Engineer: The target is a DsrE/DsrF-like family protein from Alphaproteobacteria: MDVLLHITSPDAARIGASLGRALSEQGASWGCFLTNDGVKALVDPAFAVASKNAARVAVCEHSWDLHMAGLDCPVERGSQTVNSALMAEAGRVISL

The starting design is a 91-residue minibinder: GLKSIKLNGNAFVIADKHKGEIIRMPISFPEDSEKDIDLFAENLEEVMEKILEKFEEEGYSKEEKEITIPLKDKDEKLKLTVKILEVEKEN

Predicted structure:
């Protein structure tokens, strides 16, 4: 995996979508891990579209349950073990 | 801890694996525009290469540097500020 987007804020939805779109257009392998309030980025339409071309998209399961209760999670639910594995695999981590 | 990117004065942290080291670099853009983020993302490899060349030439410094990077094939320049927060050996 070339790039991991580590998303911790809902304000990052638009920026994450722009980064993900550009990375996909360049043929780069990228993934995303969303945590804390950043899980809200998944309901942003631009981010949802961009993330369809990511190699992996996962949310912190605790953060999803805390901030998005009552909504079906559209992506993989993972622990900090998933986050740590993604960070170790990536050549570059961009924290938003 | 490092600050996440904000709506005004976009800033984020890049952890980059370079020559057997992990280099953590807070990066921000002096102008608040989505264009700068698009240019950065579209030219990520070139931008990172030039940032790392700058630090190799001048020595690693924890002081912020303002860098203007001419982008190949775009007739555009990307202006950003960057510093090195941490360097550690990759295991």

Where do they meet?

Analyst: The binder's first strand pairs with the target strand running from Arg92 to Leu96. Its first helix lies against a target helix carrying hydrophobic Ile15, Leu19 and Leu23, flanked by polar Arg14, Arg21 and Gln26. All structures and binding effects here are inferred by computation, not observed.

Engineer: Is the I5F, D32Y mutant worse at binding than the starting design?

Analyst: No, it's predicted to be better, and becomes the parent sequence. Both changes sit in binder loops. Ile5 grazes target Ile15, whereas Phe5 finds no lasting partner. Tyr32 rests against Ile15, where Asp32 had no stable contact. Covering that hydrophobic side chain with a ring may help, but the two changes can't be separated.

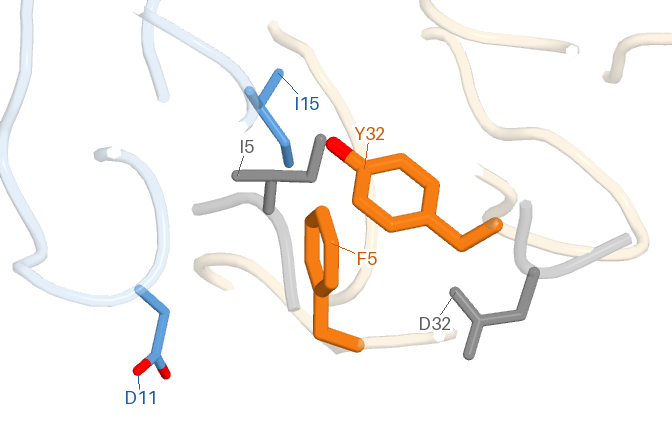
I5F and D32Y near target Asp11 and Ile15, the old binder overlaid on the new pose, with old side chains gray, new ones orange and target residues blue. Throughout, dashed lines are the polar contacts of just the one model drawn; a bond that most other predictions lack is treated as absent in the text.

Engineer: Would F5S with I37F hurt how the binder sticks?

Analyst: Yes, it's predicted to hurt, so the parent sequence stays. Ser5 only brushes target Asp11, and on the binder helix Phe37 meets target Ile15 just as Ile37 does. The ring may fit less well than the branched chain, though either change could be responsible.

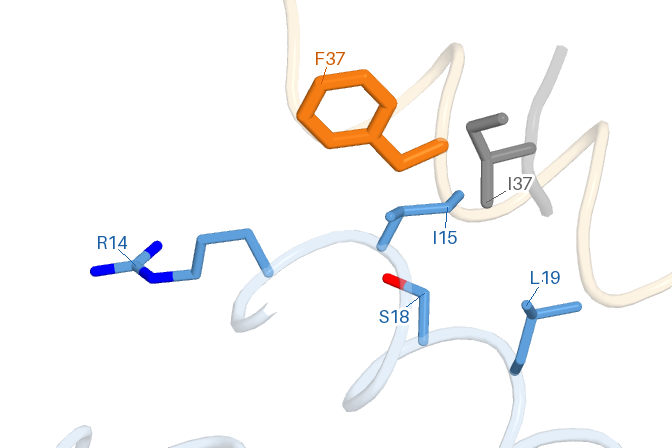
I37F with target Arg14, Ile15, Ser18 and Leu19.

Engineer: Does V13A make a better or a worse binder?

Analyst: A worse one, by prediction. Binder Val13 makes a backbone hydrogen bond to target Ser95, while Ala13 merely skims Ser95 and Leu96. Alanine favors strands less than valine does, which may loosen the pairing.

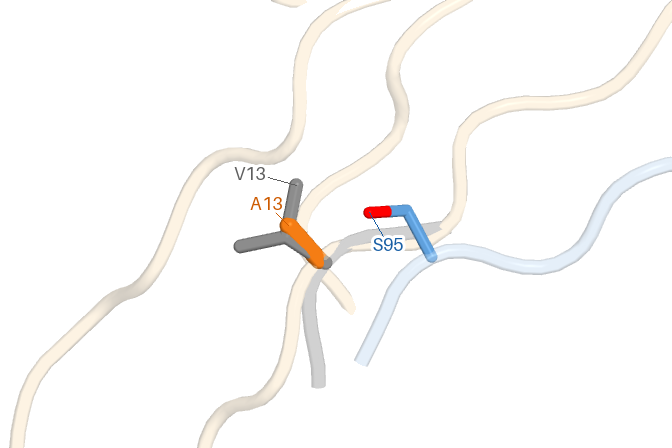
V13A beside target Ser95, the old binder overlaid on the new pose.

Engineer: Would E42K be preferred over the parent sequence?

Analyst: No, neither is predicted to bind better, and the change is left behind. The binder helix loses backbone hydrogen bonds from positions 41 and 42 to target Gln26, and Lys42 only grazes Ala22 and Gln26. Those bonds seem dispensable here.

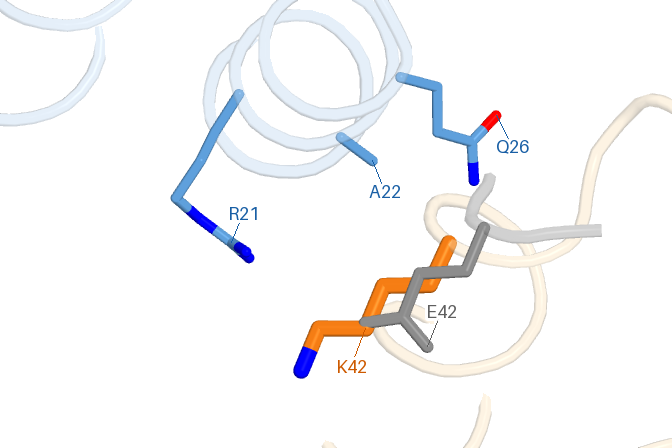
E42K with target Arg21, Ala22 and Gln26.

Engineer: Does I14L reduce the binder's hold?

Analyst: Yes, the predicted hold is reduced. Either strand residue lies against target Ile94, but binder Phe40 loses contact with target Leu19 in the mutant. Isoleucine's branching near the backbone probably suits the strand and its surroundings better.

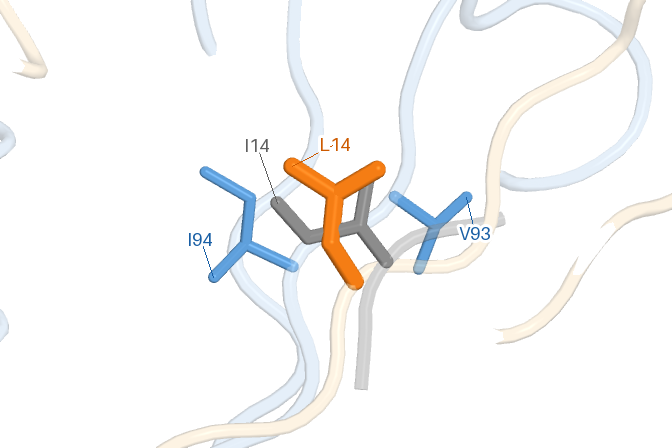
I14L with target Val93 and Ile94.

Engineer: What does F12V with V13I do to binding?

Analyst: It weakens predicted binding. Binder Phe12 spans target Ile15 and Leu96, whereas Val12 reaches only Leu96. Ile13 keeps the backbone bond to Ser95. I suspect the lost reach, although this pair can't establish that.

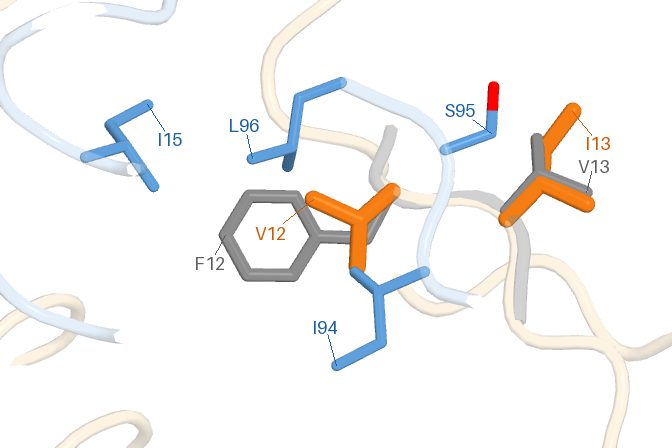
F12V and V13I with target Ile15, Ile94, Ser95 and Leu96.

Engineer: Is the D38E, E45Q mutant worse than the parent sequence?

Analyst: No, it's computed to be better, and both helix changes carry forward. Glu38 keeps Asp38's salt bridge to target Arg21 with a longer side chain. Gln45 replaces Glu45's salt bridge to target Arg92 with a hydrogen bond, and binder Phe5 now meets target Arg14. Extra reach at 38 or lost charge at 45 could explain the gain.

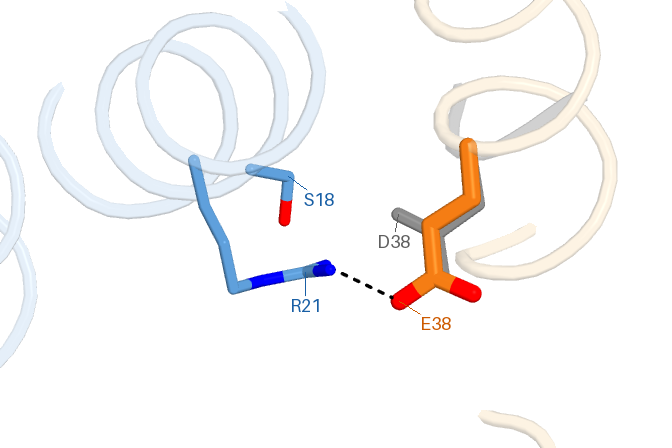
D38E with target Ser18 and Arg21.

Engineer: Would L44V hurt how it sticks?

Analyst: No, it's expected to help, and becomes the parent sequence. Binder Leu44 leans on target Arg92, but Val44 nestles against hydrophobic Leu19 and Leu23. Binder Phe12, Glu38 and Gln45 gain contacts with target Ile15, Ser18 and Leu23 respectively, though Phe5 leaves Arg14 and Phe40 leaves Leu19. The smaller side chain seems to let the helix seat better.

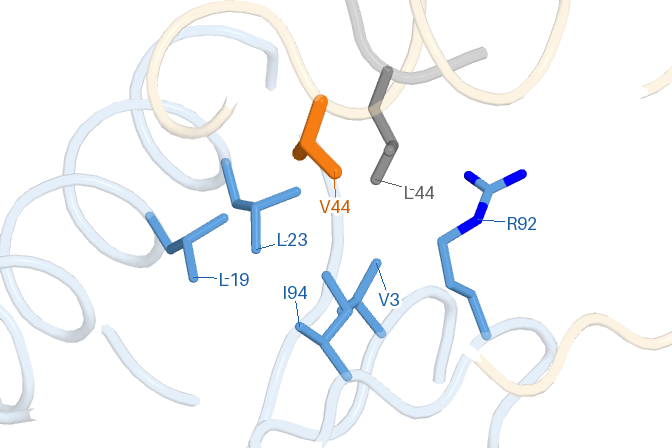
L44V with target Val3, Leu19, Leu23, Arg92 and Ile94.

Engineer: Does F12G with E42K make a better or a worse binder?

Analyst: A far worse one, in the predictions. Gly12 has no side chain to cover target Ile15 and Leu96. Lys42 retains the backbone bond to Gln26, but binder Glu38 and Gln45 lose Ser18 and Leu23. Since E42K was neutral in an earlier parent sequence, the missing ring is the likelier cause.

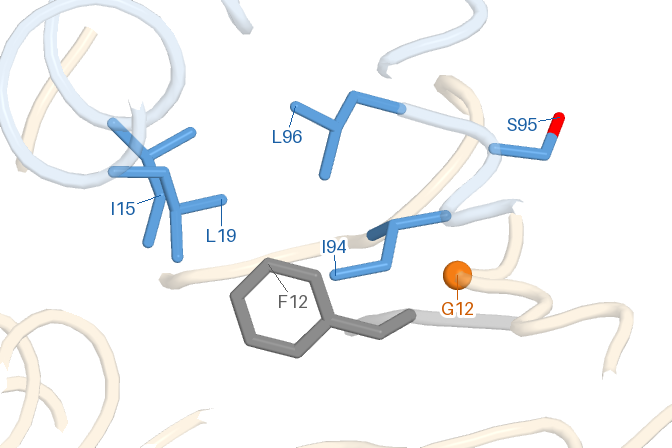
F12G with target Ile15, Leu19, Ile94, Ser95 and Leu96.

Engineer: Would F12L with V13I be preferred over the parent sequence?

Analyst: No, the parent sequence is predicted to bind far better. Leu12 keeps target Ile15 but gives up Leu96, the reverse of Val12, while Ile13 preserves the bond to Ser95. Of the residues tried at 12, only phenylalanine bridges both.

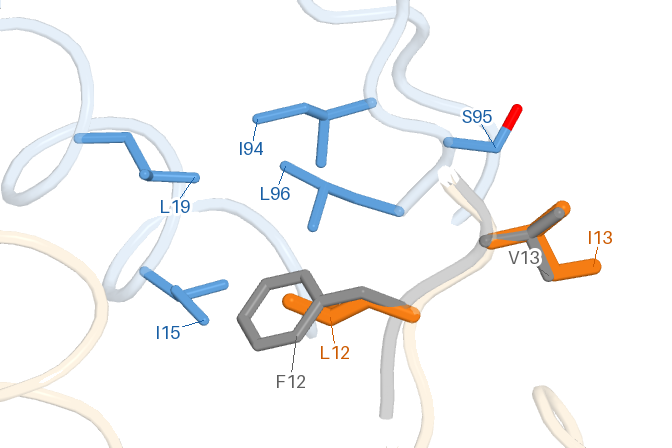
F12L and V13I with target Ile15, Leu19, Ile94, Ser95 and Leu96.

Engineer: Does S4Y with A41W reduce the hold?

Analyst: Yes, the predicted hold drops sharply, and the mutant can't be placed reliably on the target. In the parent sequence, loop residue Ser4 hydrogen-bonds to target Asp11, and helix residue Ala41 sits against Ser18 and Leu19. Tryptophan probably can't fit there, though Tyr4 may also contribute.

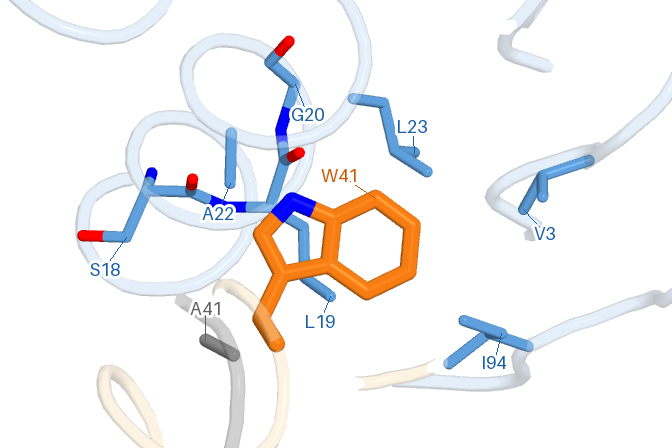
A41W overlaid on the parent sequence's pose, with target Val3, Ser18, Leu19, Gly20, Ala22, Leu23 and Ile94.

Engineer: What does V13I do alone?

Analyst: It strengthens predicted binding and joins the parent sequence. The backbone bond to target Ser95 is unchanged, so contacts don't explain the gain. Isoleucine may support the strand as valine does while adding bulk. This also points to F12L as the cause of the large loss when those two were paired.

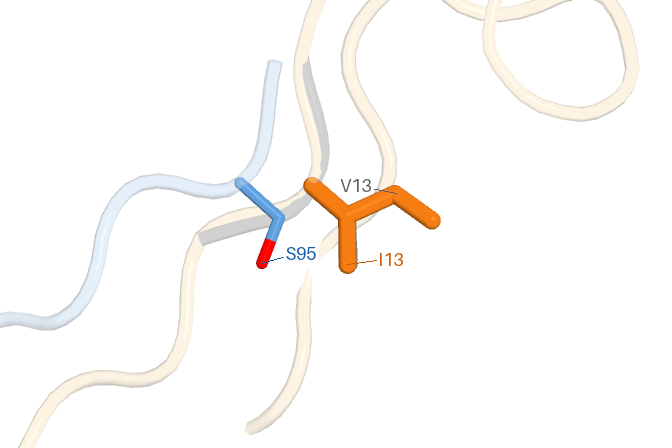
V13I beside target Ser95.

Engineer: Is E42K worse than this newer parent sequence?

Analyst: Yes, this time it's predicted to be worse. Lys42 keeps the backbone bond to target Gln26, but binder Glu38 loses its salt bridge to Arg21. A positive charge one turn away may disturb that pair. The earlier neutral result came with Asp38, so the cost seems to depend on context.

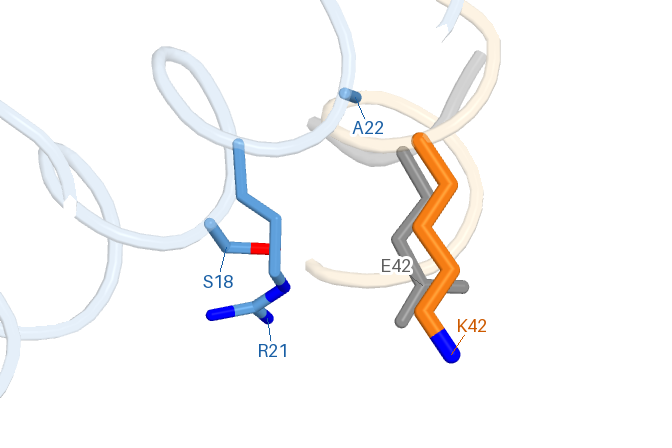
E42K with target Ser18, Arg21 and Ala22.

Engineer: Would A11Q hurt how it sticks?

Analyst: Yes, it's predicted to hurt. On the binder strand, Ala11 lightly touches target Ser95 and Leu96, while Gln11 holds no consistent contact. Binder Ala41 gains contact with target Ile15, and these small differences don't explain the decline.

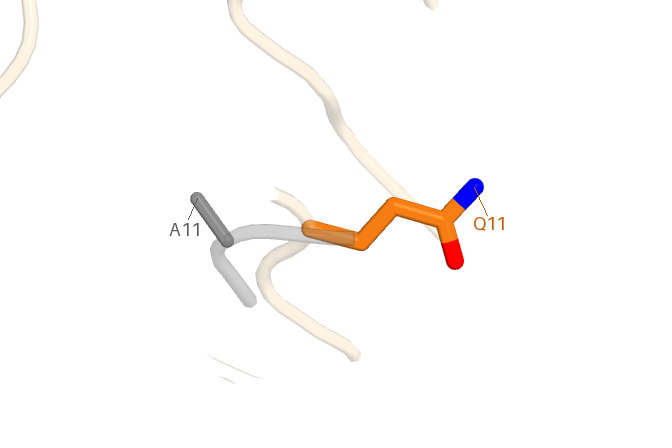
A11Q, with no target residue close enough to draw.

Engineer: Does E42K with V44L make a better or a worse binder?

Analyst: A far worse one, as modelled, and the pose shifts. Leu44 abandons target Leu19 and Leu23 for Arg92, and Lys42 touches Gln26 without the backbone bond. Binder Phe12 and Phe40 pick up Leu19, but Glu38 and Gln45 lose Ser18 and Leu23. The loss exceeds that of E42K alone, again suggesting that leucine is too large at 44.

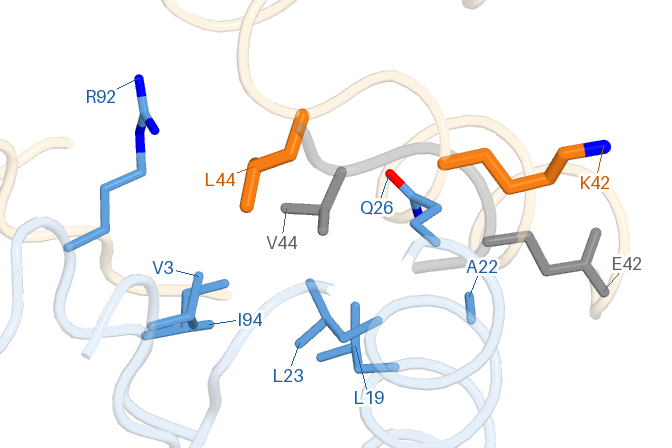
V44L and E42K with target Val3, Leu19, Ala22, Leu23, Gln26, Arg92 and Ile94.

Engineer: Would A11Q with S28T be preferred?

Analyst: No, the parent sequence is expected to bind better. Gln11 again loses the light contact with target Ser95 and Leu96. Position 28, on the binder's second strand, doesn't engage the target as serine or threonine, and the swap fails to rescue A11Q.

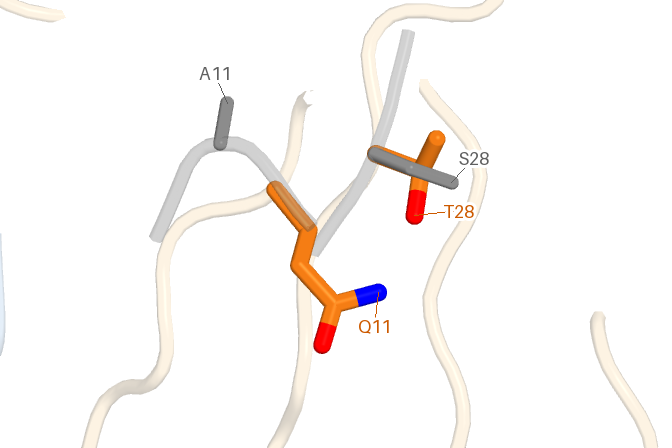
A11Q and S28T, with no target residue close enough to draw.

Engineer: Does S4E with A41M reduce the hold?

Analyst: Yes, the predicted hold is greatly reduced, with no trustworthy pose. Glu4 would put a negative charge where Ser4 bonds to target Asp11, and Met41 would crowd Ser18 and Leu19. Either could be enough, since positions 4 and 41 only ever change together.

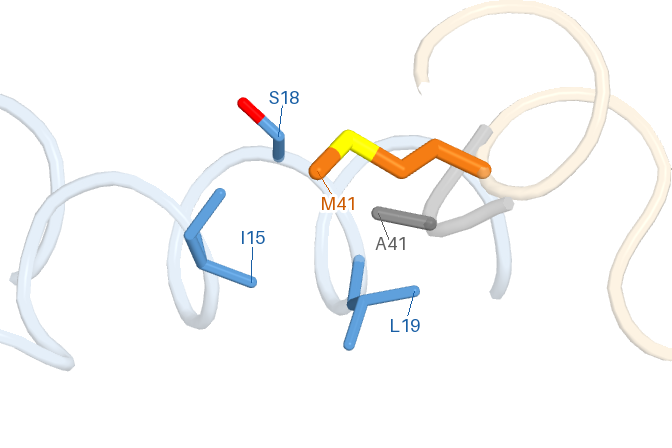
A41M with target Ile15, Ser18 and Leu19.

Engineer: Which design comes out best overall?

Analyst: The one carrying I5F, V13I, D32Y, D38E, L44V and E45Q. It's predicted to bind far better than the start, with a confidently modelled interface: GLKSFKLNGNAFIIADKHKGEIIRMPISFPEYSEKDIELFAENVQEVMEKILEKFEEEGYSKEEKEITIPLKDKDEKLKLTVKILEVEKEN

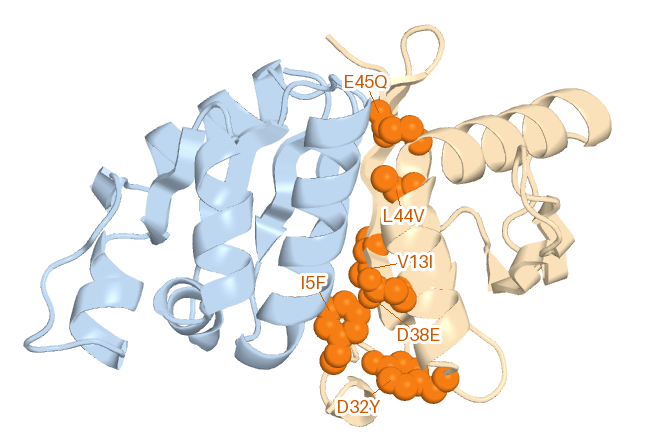
The final complex, with the target pale blue, the binder pale orange and side chains that differ from the start as orange spheres.

Engineer: So what does this target want from a binder?

Analyst: The predictions favor a strand whose backbone pairs with target Gly91, Val93 and Ser95. Along it, they favor alanine at 11, phenylalanine at 12 to bridge target Ile15 and Leu96, and isoleucine at 13 and 14. Binder Asp16 pairs with target Arg92 and Lys17 bonds to the backbone of Ala88 and Ala90, though neither is varied.

On the binder helix, they favor compact hydrophobic side chains: Ile37 against target Ile15, Ala41 against Ser18 and Leu19, and Val44 against Leu19 and Leu23. Around these, Glu38 reaches target Arg14, Ser18 and Arg21, Gln45 bonds to Arg92, and loop residue Ser4 bonds to Asp11. Binder Phe5 ends up against target Leu96, while Tyr32 doesn't retain its contact, so that pair's benefit remains unassigned.

The predictions argue against shrinking 12 or 13, glutamine at 11, leucine at 14 or 44, lysine at 42 alongside Glu38, and enlarging 4 and 41 together.